Substitutions in a nanobody designed against EspC

The target is a Streptomyces sp. Ag109_O5-10 protein annotated as the type VII secretion virulence factor EspC, and the sequence used may be just one domain of it.

Target sequence: MDMSSREIRMPLGEIVAVLQDLNEFVVSLDRLGSRQAAGTADEHTVVKFIADWDVARRLARARHVISVALDAQLSEEDNAEIDALCDQGHFYGTDGATSPSTDQSG

Starting nanobody: QVQLVESGGGLVQPGGSLRLSCAASGFKLRSYDNYWVRQAPGKGPEWLSHMGAYGSNKKYTDSVKGRFTISRDNAKNTLYLQMNSLKPDDTAVYYCVAAVAYDDGIAYWGQGTQVTVSS

Here is the predicted structure of the unmutated complex.
């Protein structure tokens, strides 16, 4: 599948809701990073943020919204290709997992 | 229409194995978090295992950890539960559930398949 030529339509309201959640997480994590560097936050602070801002649920809903749109508008073959790409992720907390590399060639 | 259909249940001796299947139609399992739930006679439902929508994040309750394995084949749109070292206490109706994680309002349930572990 040529990703660069494919377009997926989503209701603007759904796109904005996802953008608001992502922006809140990015800004909050950036602020937490600055506090950690300054010695005013630690790893317990990050865990509390994730729980108190309901980050896991909000990310799961965002992923679901995107996934339903892909399922409704792409063929089974295209969705299977996307599934394979997503299954190759660098998932934190598993044995043998590695962080994403910065040395990747294009 | 949306449907989940379990199969693979049956009668098995203690120490035996079974593989349950759950075929989804009308939607893609990849877009949902997937669960196996069992209900024994006279008991409440027990949520045994969870597999996330994308990726390999798998969770198990203590009573089945190390004996049961959840897996999903997205190409076949089918969820599996491999059950090893079965015990009489595993006797129950087993249900497949597709839901959005942490969201009480969106869930599809299968009809259930009976598993009986007896000598």
């Amino acid at each position: 599948m040529d990703m660069s030529s494919r377009e997926i339509r989503m209701p603007l309201g759904e796109i904005v809701a996802v953008l608001q959640d992502l922006n809140e997480f990015v800004v909050s994590l950036d602020r937490l990073g600055s506090r950690q560097a300054a010695g005013t936050a630690d790893e317990h602070t990050v865990v509390k943020f994730i729980a108190d801002w309901d980050v896991a649920r909000r990310l799961a809903r965002a992923r679901h919204v995107i996934s339903v749109a892909l399922d409704a508008q792409l063929s089974e073959e295209d969705n299977a290709e996307i599934d394979a790409l997503c299954d190759q992720g660098h998932f934190y907390g598993t044995d043998g997992a590695t962080s994403p590399s910065t040395d990747q060639s294009g | 229409q949306v449907q989940l259909v379990e199969s693979g249940g049956g009668l098995v001796q203690p120490g035996g194995s079974l593989r349950l299947s759950c075929a989804a139609s009308g939607f893609k399992l990849r877009s949902y978090d997937n669960y196996w739930v069992r209900q024994a006679p006279g008991k409440g439902p027990e949520w045994l295992s969870h597999m996330g929508a994308y990726g390999s994040n798998k969770k198990y309750t203590d009573s089945v950890k190390g004996r049961f394995t959840i897996s999903r084949d997205n190409a076949k749109n089918t969820l599996y539960l491999q059950m090893n070292s079965l015990k009489p206490d595993d006797t129950a109706v087993y249900y497949c559930v597709a839901a959005v994680a942490y969201d009480d309002g969106i869930a599809y349930w299968g009809q259930g398949t009976q598993v009986t572990v007896s000598s």

Residues are numbered sequentially along each chain, not by an antibody scheme. All structures and binding changes here are a computational model's predictions, not measurements.

The site is mostly helical. It runs from a basic stretch of the target (R57, R61, R63), past H64, S67 and V68, to an acidic patch (D71, E76, D83, D87), with F91 in a loop beyond. The starting nanobody laid CDR3 against the basic end, while CDR1 and CDR2 covered the middle and the acidic side.

Round 1 changed CDR3, with A to P at position 101 and Y to E at position 102. The alanine had only grazed target R57 and A60, and the tyrosine had rested on A56 and R57. The pair ranked higher and became the current lead. The proline lay against target A60, R61 and H64, and the glutamate formed a salt bridge with R61. Either a stiffer loop or the new charge pairing could have been responsible.

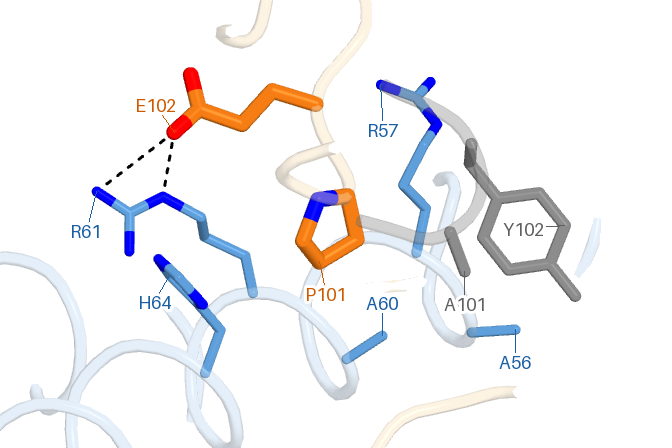
A to P at position 101 and Y to E at position 102 near target R57, A60 and R61, with old side chains gray, new ones orange and target residues blue. Throughout, dashed lines are the polar contacts of just the one model drawn; some don't hold up in repeat predictions, and the text doesn't count them.

Round 2 tried S to N at position 31 in CDR1. The serine hydrogen-bonded to target S67 and D71 and, through its backbone, to H64. The predicted effect was strongly negative. No reliable pose emerged, so the cause is uncertain, but even a modestly larger side chain may fit poorly against this helix.

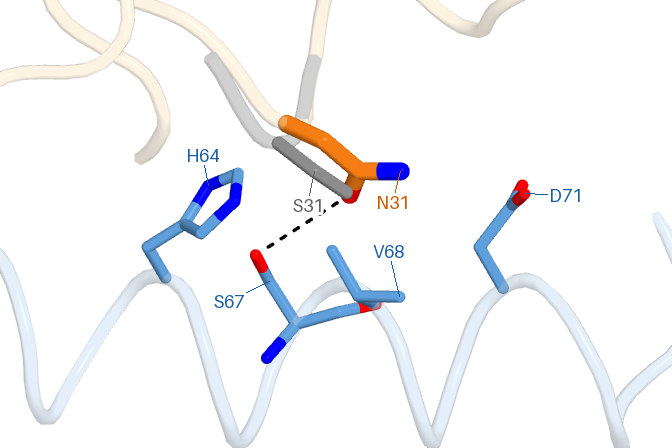
S to N at position 31, with target H64, S67, V68 and D71.

In round 3 the substitution was Y to R at position 54 in CDR2, where the tyrosine lay against target R63, S67, D83 and C86. This ranked far higher and was carried forward. The arginine kept a hydrogen bond to target S67, added bonds to N79 and made a salt bridge with D83. A long, positive side chain probably suits the edge of the acidic patch better than a neutral ring. Binder D33 also regained a salt bridge with target R63 that had been lost in round 1.

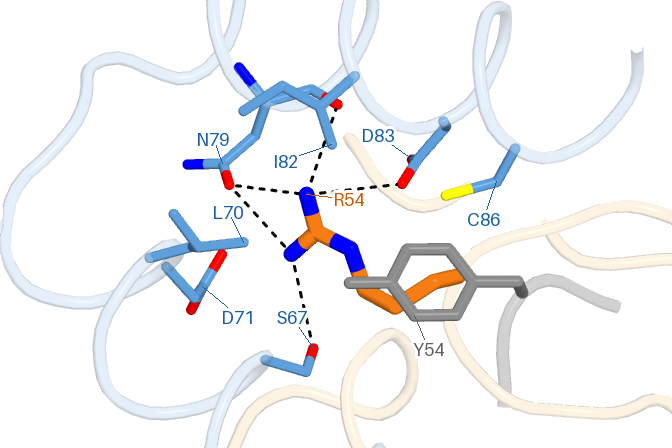
Y to R at position 54, with target S67, N79 and D83.

Round 4 made S to W at position 31, where the serine now also nestled against target V68. It was predicted to be very harmful. The tryptophan reached target V68 and D71 but gave up the hydrogen bond to S67, and binder K28 and R30 each lost some packing. Its bulk probably disturbed the seating of CDR1.

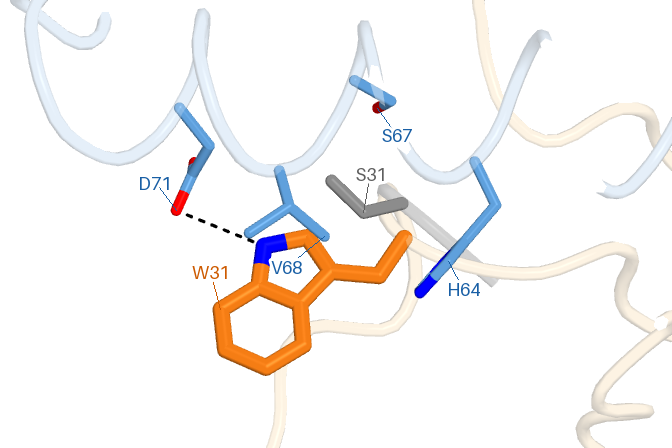
S to W at position 31, with target S67, V68 and D71.

Round 5 combined D to W at position 33 with A to E at position 53. Both old residues met target R63, the aspartate by a salt bridge and the alanine by packing. The design ranked far lower. The glutamate took over the salt bridge and the tryptophan leaned on R63, but binder S31 and R54 no longer packed against target S67. The added bulk may have loosened the center of the interface.

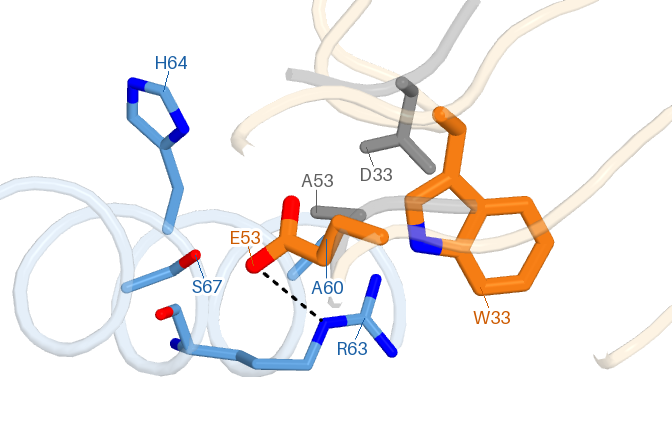
D to W at position 33 and A to E at position 53, with target R63, H64 and S67.

Next came R to S at position 30 and Y to F at position 32, in round 6. The arginine formed salt bridges with target D71, E76 and D83, and the tyrosine rested on H64. The predicted effect was large and negative, and the model could not place the binder with confidence. Losing the charge pairing is the likelier cause, though the missing tyrosine hydroxyl was not tested alone.

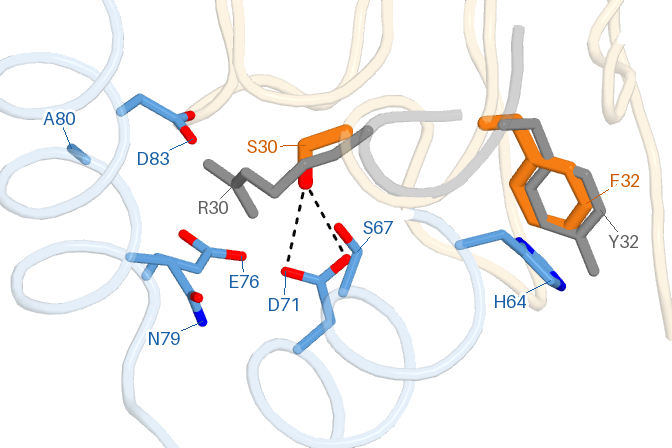
R to S at position 30 and Y to F at position 32, with target H64, D71, E76 and D83.

Round 7 paired R to Y at position 30 with D to L at position 33, replacing the partners of the target's acidic patch and of its R63. This was predicted to be very harmful, again with no dependable pose. Neither new side chain can make a salt bridge, which may explain the result.

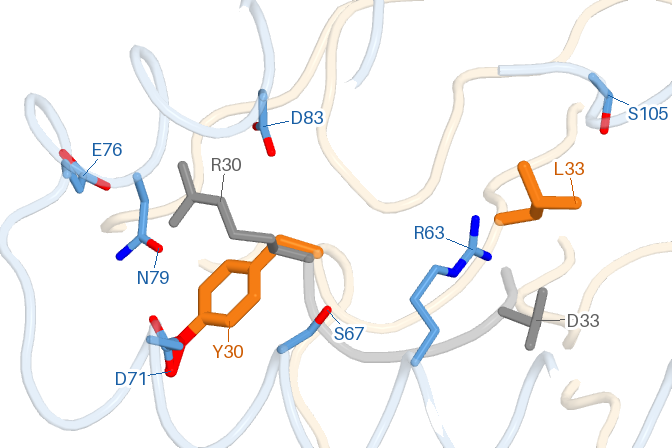
R to Y at position 30 and D to L at position 33, with target R63, D71, E76 and D83.

Round 8 introduced S to M at position 31 and R to Y at position 54, where both old residues hydrogen-bonded to target S67. The variant ranked much lower. The methionine packed broadly from target H64 to D71 and the tyrosine returned to R63, but the hydrogen bonds to S67 and the bridge from position 54 to D83 were gone. Extra packing apparently did not make up for those polar contacts.

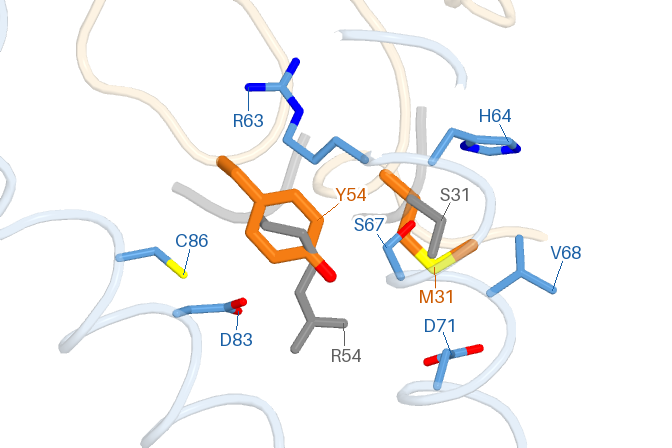
S to M at position 31 and R to Y at position 54, with target R63, S67 and D83.

In round 9, S to Y at position 31 came with S to L at position 56. The first serine sat on target S67, and the second hydrogen-bonded to D87. The predicted effect was strongly negative, and the pose was too uncertain to read. Crowding at position 31 would fit the earlier rounds, leaving the leucine's share unknown.

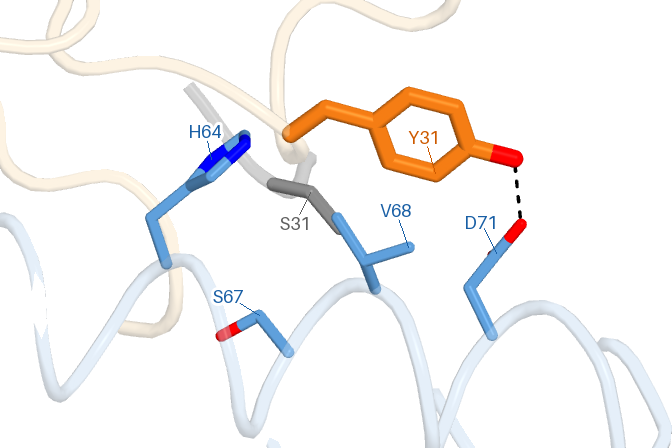
S to Y at position 31, with target H64, S67, V68 and D71.

Round 10 tested Y to H at position 32 and R to I at position 54. The tyrosine touched target H64, while the arginine engaged S67, N79 and D83. The combination ranked far lower. The histidine kept the H64 contact, but the isoleucine offered only packing on target R63, S67 and C86. Given round 3, I would suspect the loss of the arginine.

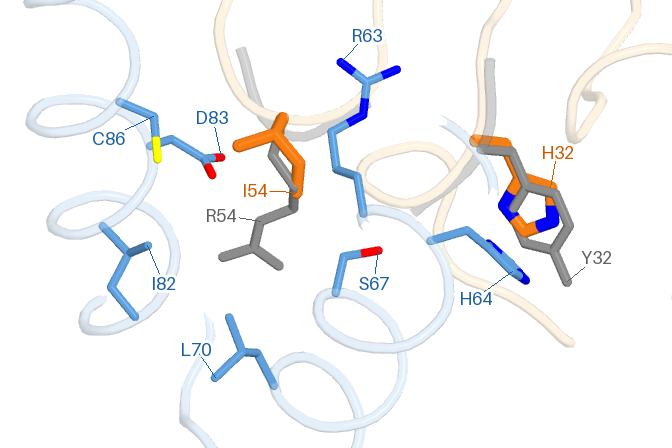
Y to H at position 32 and R to I at position 54, with target H64, S67 and D83.

Round 11 brought R to N at position 30 and N to D at position 57. The arginine spanned the target's acidic patch, and the asparagine touched its F91. Together they were predicted to be very harmful. The new asparagine managed only a hydrogen bond to target D83, and the aspartate found no stable partner. Binder K28 and R54 picked up salt bridges, but both substitutions made the binder more negative beside an acidic surface, which probably counted against it.

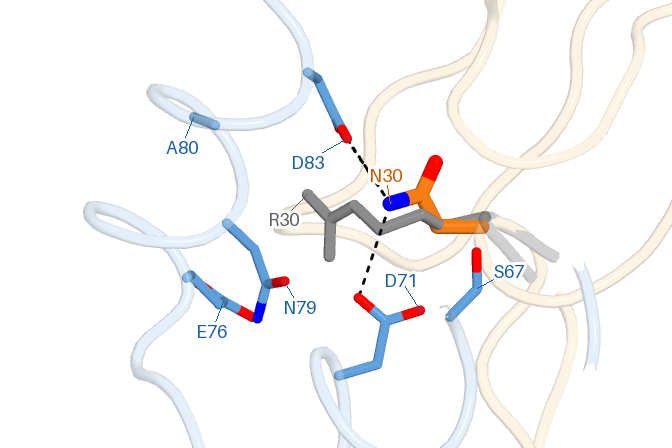
R to N at position 30, with target D71, E76 and D83.

Round 12 made K to T at position 58 and E to Y at position 102. The lysine had no lasting target contact, and the glutamate by now only brushed target R57. This was predicted to be helpful and became the current lead. The restored tyrosine settled on target A56 and R57, and binder V100 and D103 gained packing, while the threonine stayed clear of the target. Better seating of CDR3 is plausible, although an indirect effect of the threonine cannot be excluded.

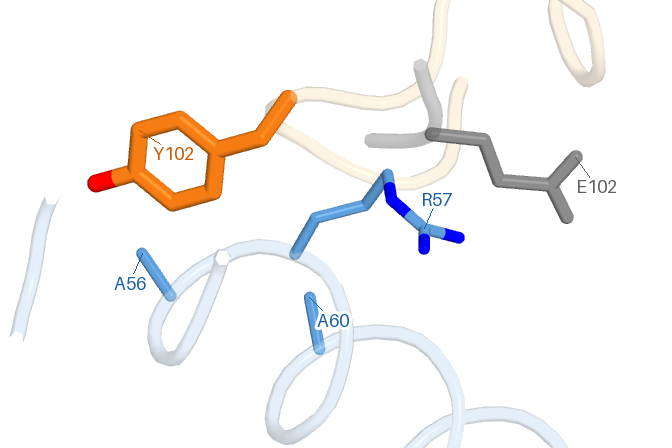
E to Y at position 102, with the old binder laid onto the new pose beside target A56, R57 and A60.

Round 13 joined S to Y at position 31 with P to Y at position 101. The serine was bonded to target H64 and S67, and the proline lay on A60. The result ranked far lower. Binder Y101 spread over target A56, R57 and A60, but Y31, like the earlier tryptophan, reached D71 and lost S67. That recurring loss points to position 31, without clearing position 101.

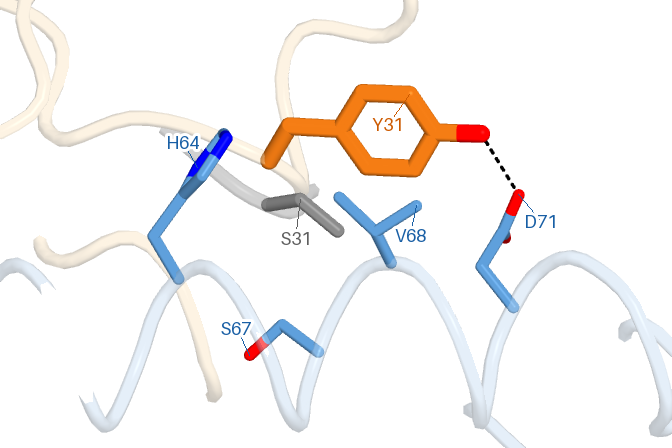
S to Y at position 31, with target H64, S67, V68 and D71.

Round 14 was V to P at position 100, whose valine packed against target A60 and H64. The predicted effect was large and negative. The proline made no consistent contact, and binder Y102 moved from target A56 and R57 to R61. A proline directly before P101 probably forced the loop into a less suitable shape.

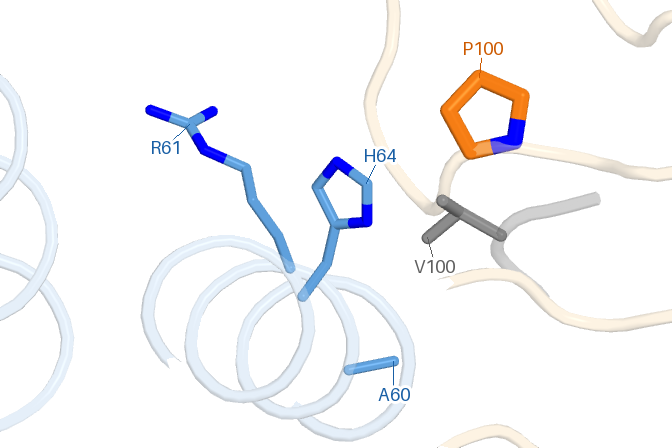
V to P at position 100, with target A60, R61 and H64.

Round 15 tried G to S at position 55 and N to R at position 57. The glycine skimmed target D83 and D87, and the asparagine rested on F91. The pair was predicted to be harmless, with no real gain, and the current lead stayed. Both new residues hydrogen-bonded to target D87 and the F91 contact survived, so the contacts do not explain the lack of benefit.

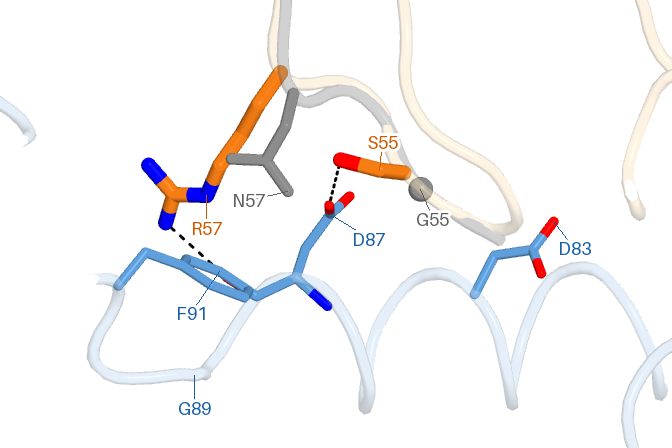
G to S at position 55 and N to R at position 57, with target D87 and F91.

Round 16 combined N to R at position 57, again beside target F91, with D to W at position 103, whose aspartate formed a salt bridge with target R61. It ranked about level and was not kept. The arginine paired with target D87 but came near the like charge of R63, and the tryptophan exchanged the R61 bridge for packing. Gains and losses may have cancelled.

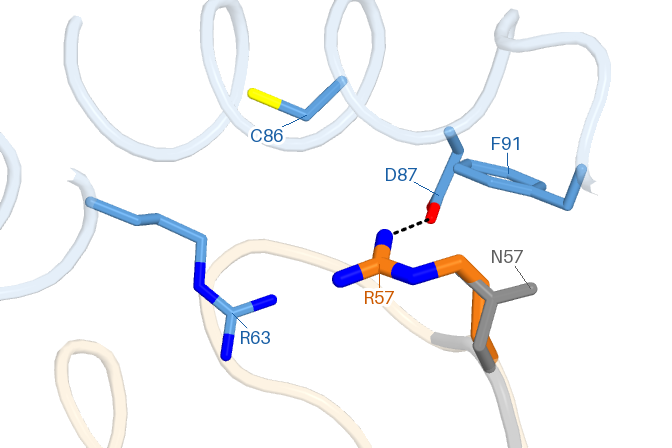
N to R at position 57, with target R63, D87 and F91.

The best design was the one from round 12, which ranked far higher than the start and had a confidently predicted interface. It carried Y to R at position 54, K to T at position 58 and A to P at position 101.

Final nanobody: QVQLVESGGGLVQPGGSLRLSCAASGFKLRSYDNYWVRQAPGKGPEWLSHMGARGSNTKYTDSVKGRFTISRDNAKNTLYLQMNSLKPDDTAVYYCVAAVPYDDGIAYWGQGTQVTVSS

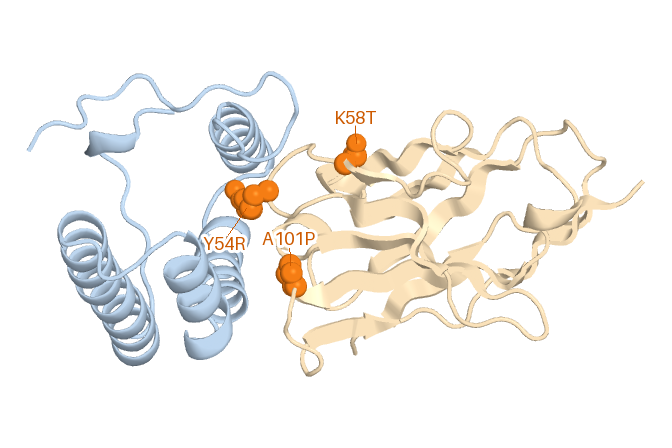
The whole final complex, with the target pale blue, the binder pale orange and side chains that differ from the start as orange spheres.

For this target, the predictions favor arginines at binder positions 30 and 54 facing the acidic patch, with a small serine at position 31 hydrogen-bonded to target S67. The evidence is direct for positions 31 and 54, whereas position 30 was only changed alongside others. They also favor keeping binder D33 opposite target R63 and Y32 on H64, though neither was tested alone. In CDR3, the preferred arrangement is V100, P101 and Y102 packed along the helix from target A56 to H64. Binder positions 55, 57 and 103 appear more tolerant. The changes to avoid are a larger residue at position 31, loss of either arginine, added bulk at positions 33 and 53 together, and proline at position 100.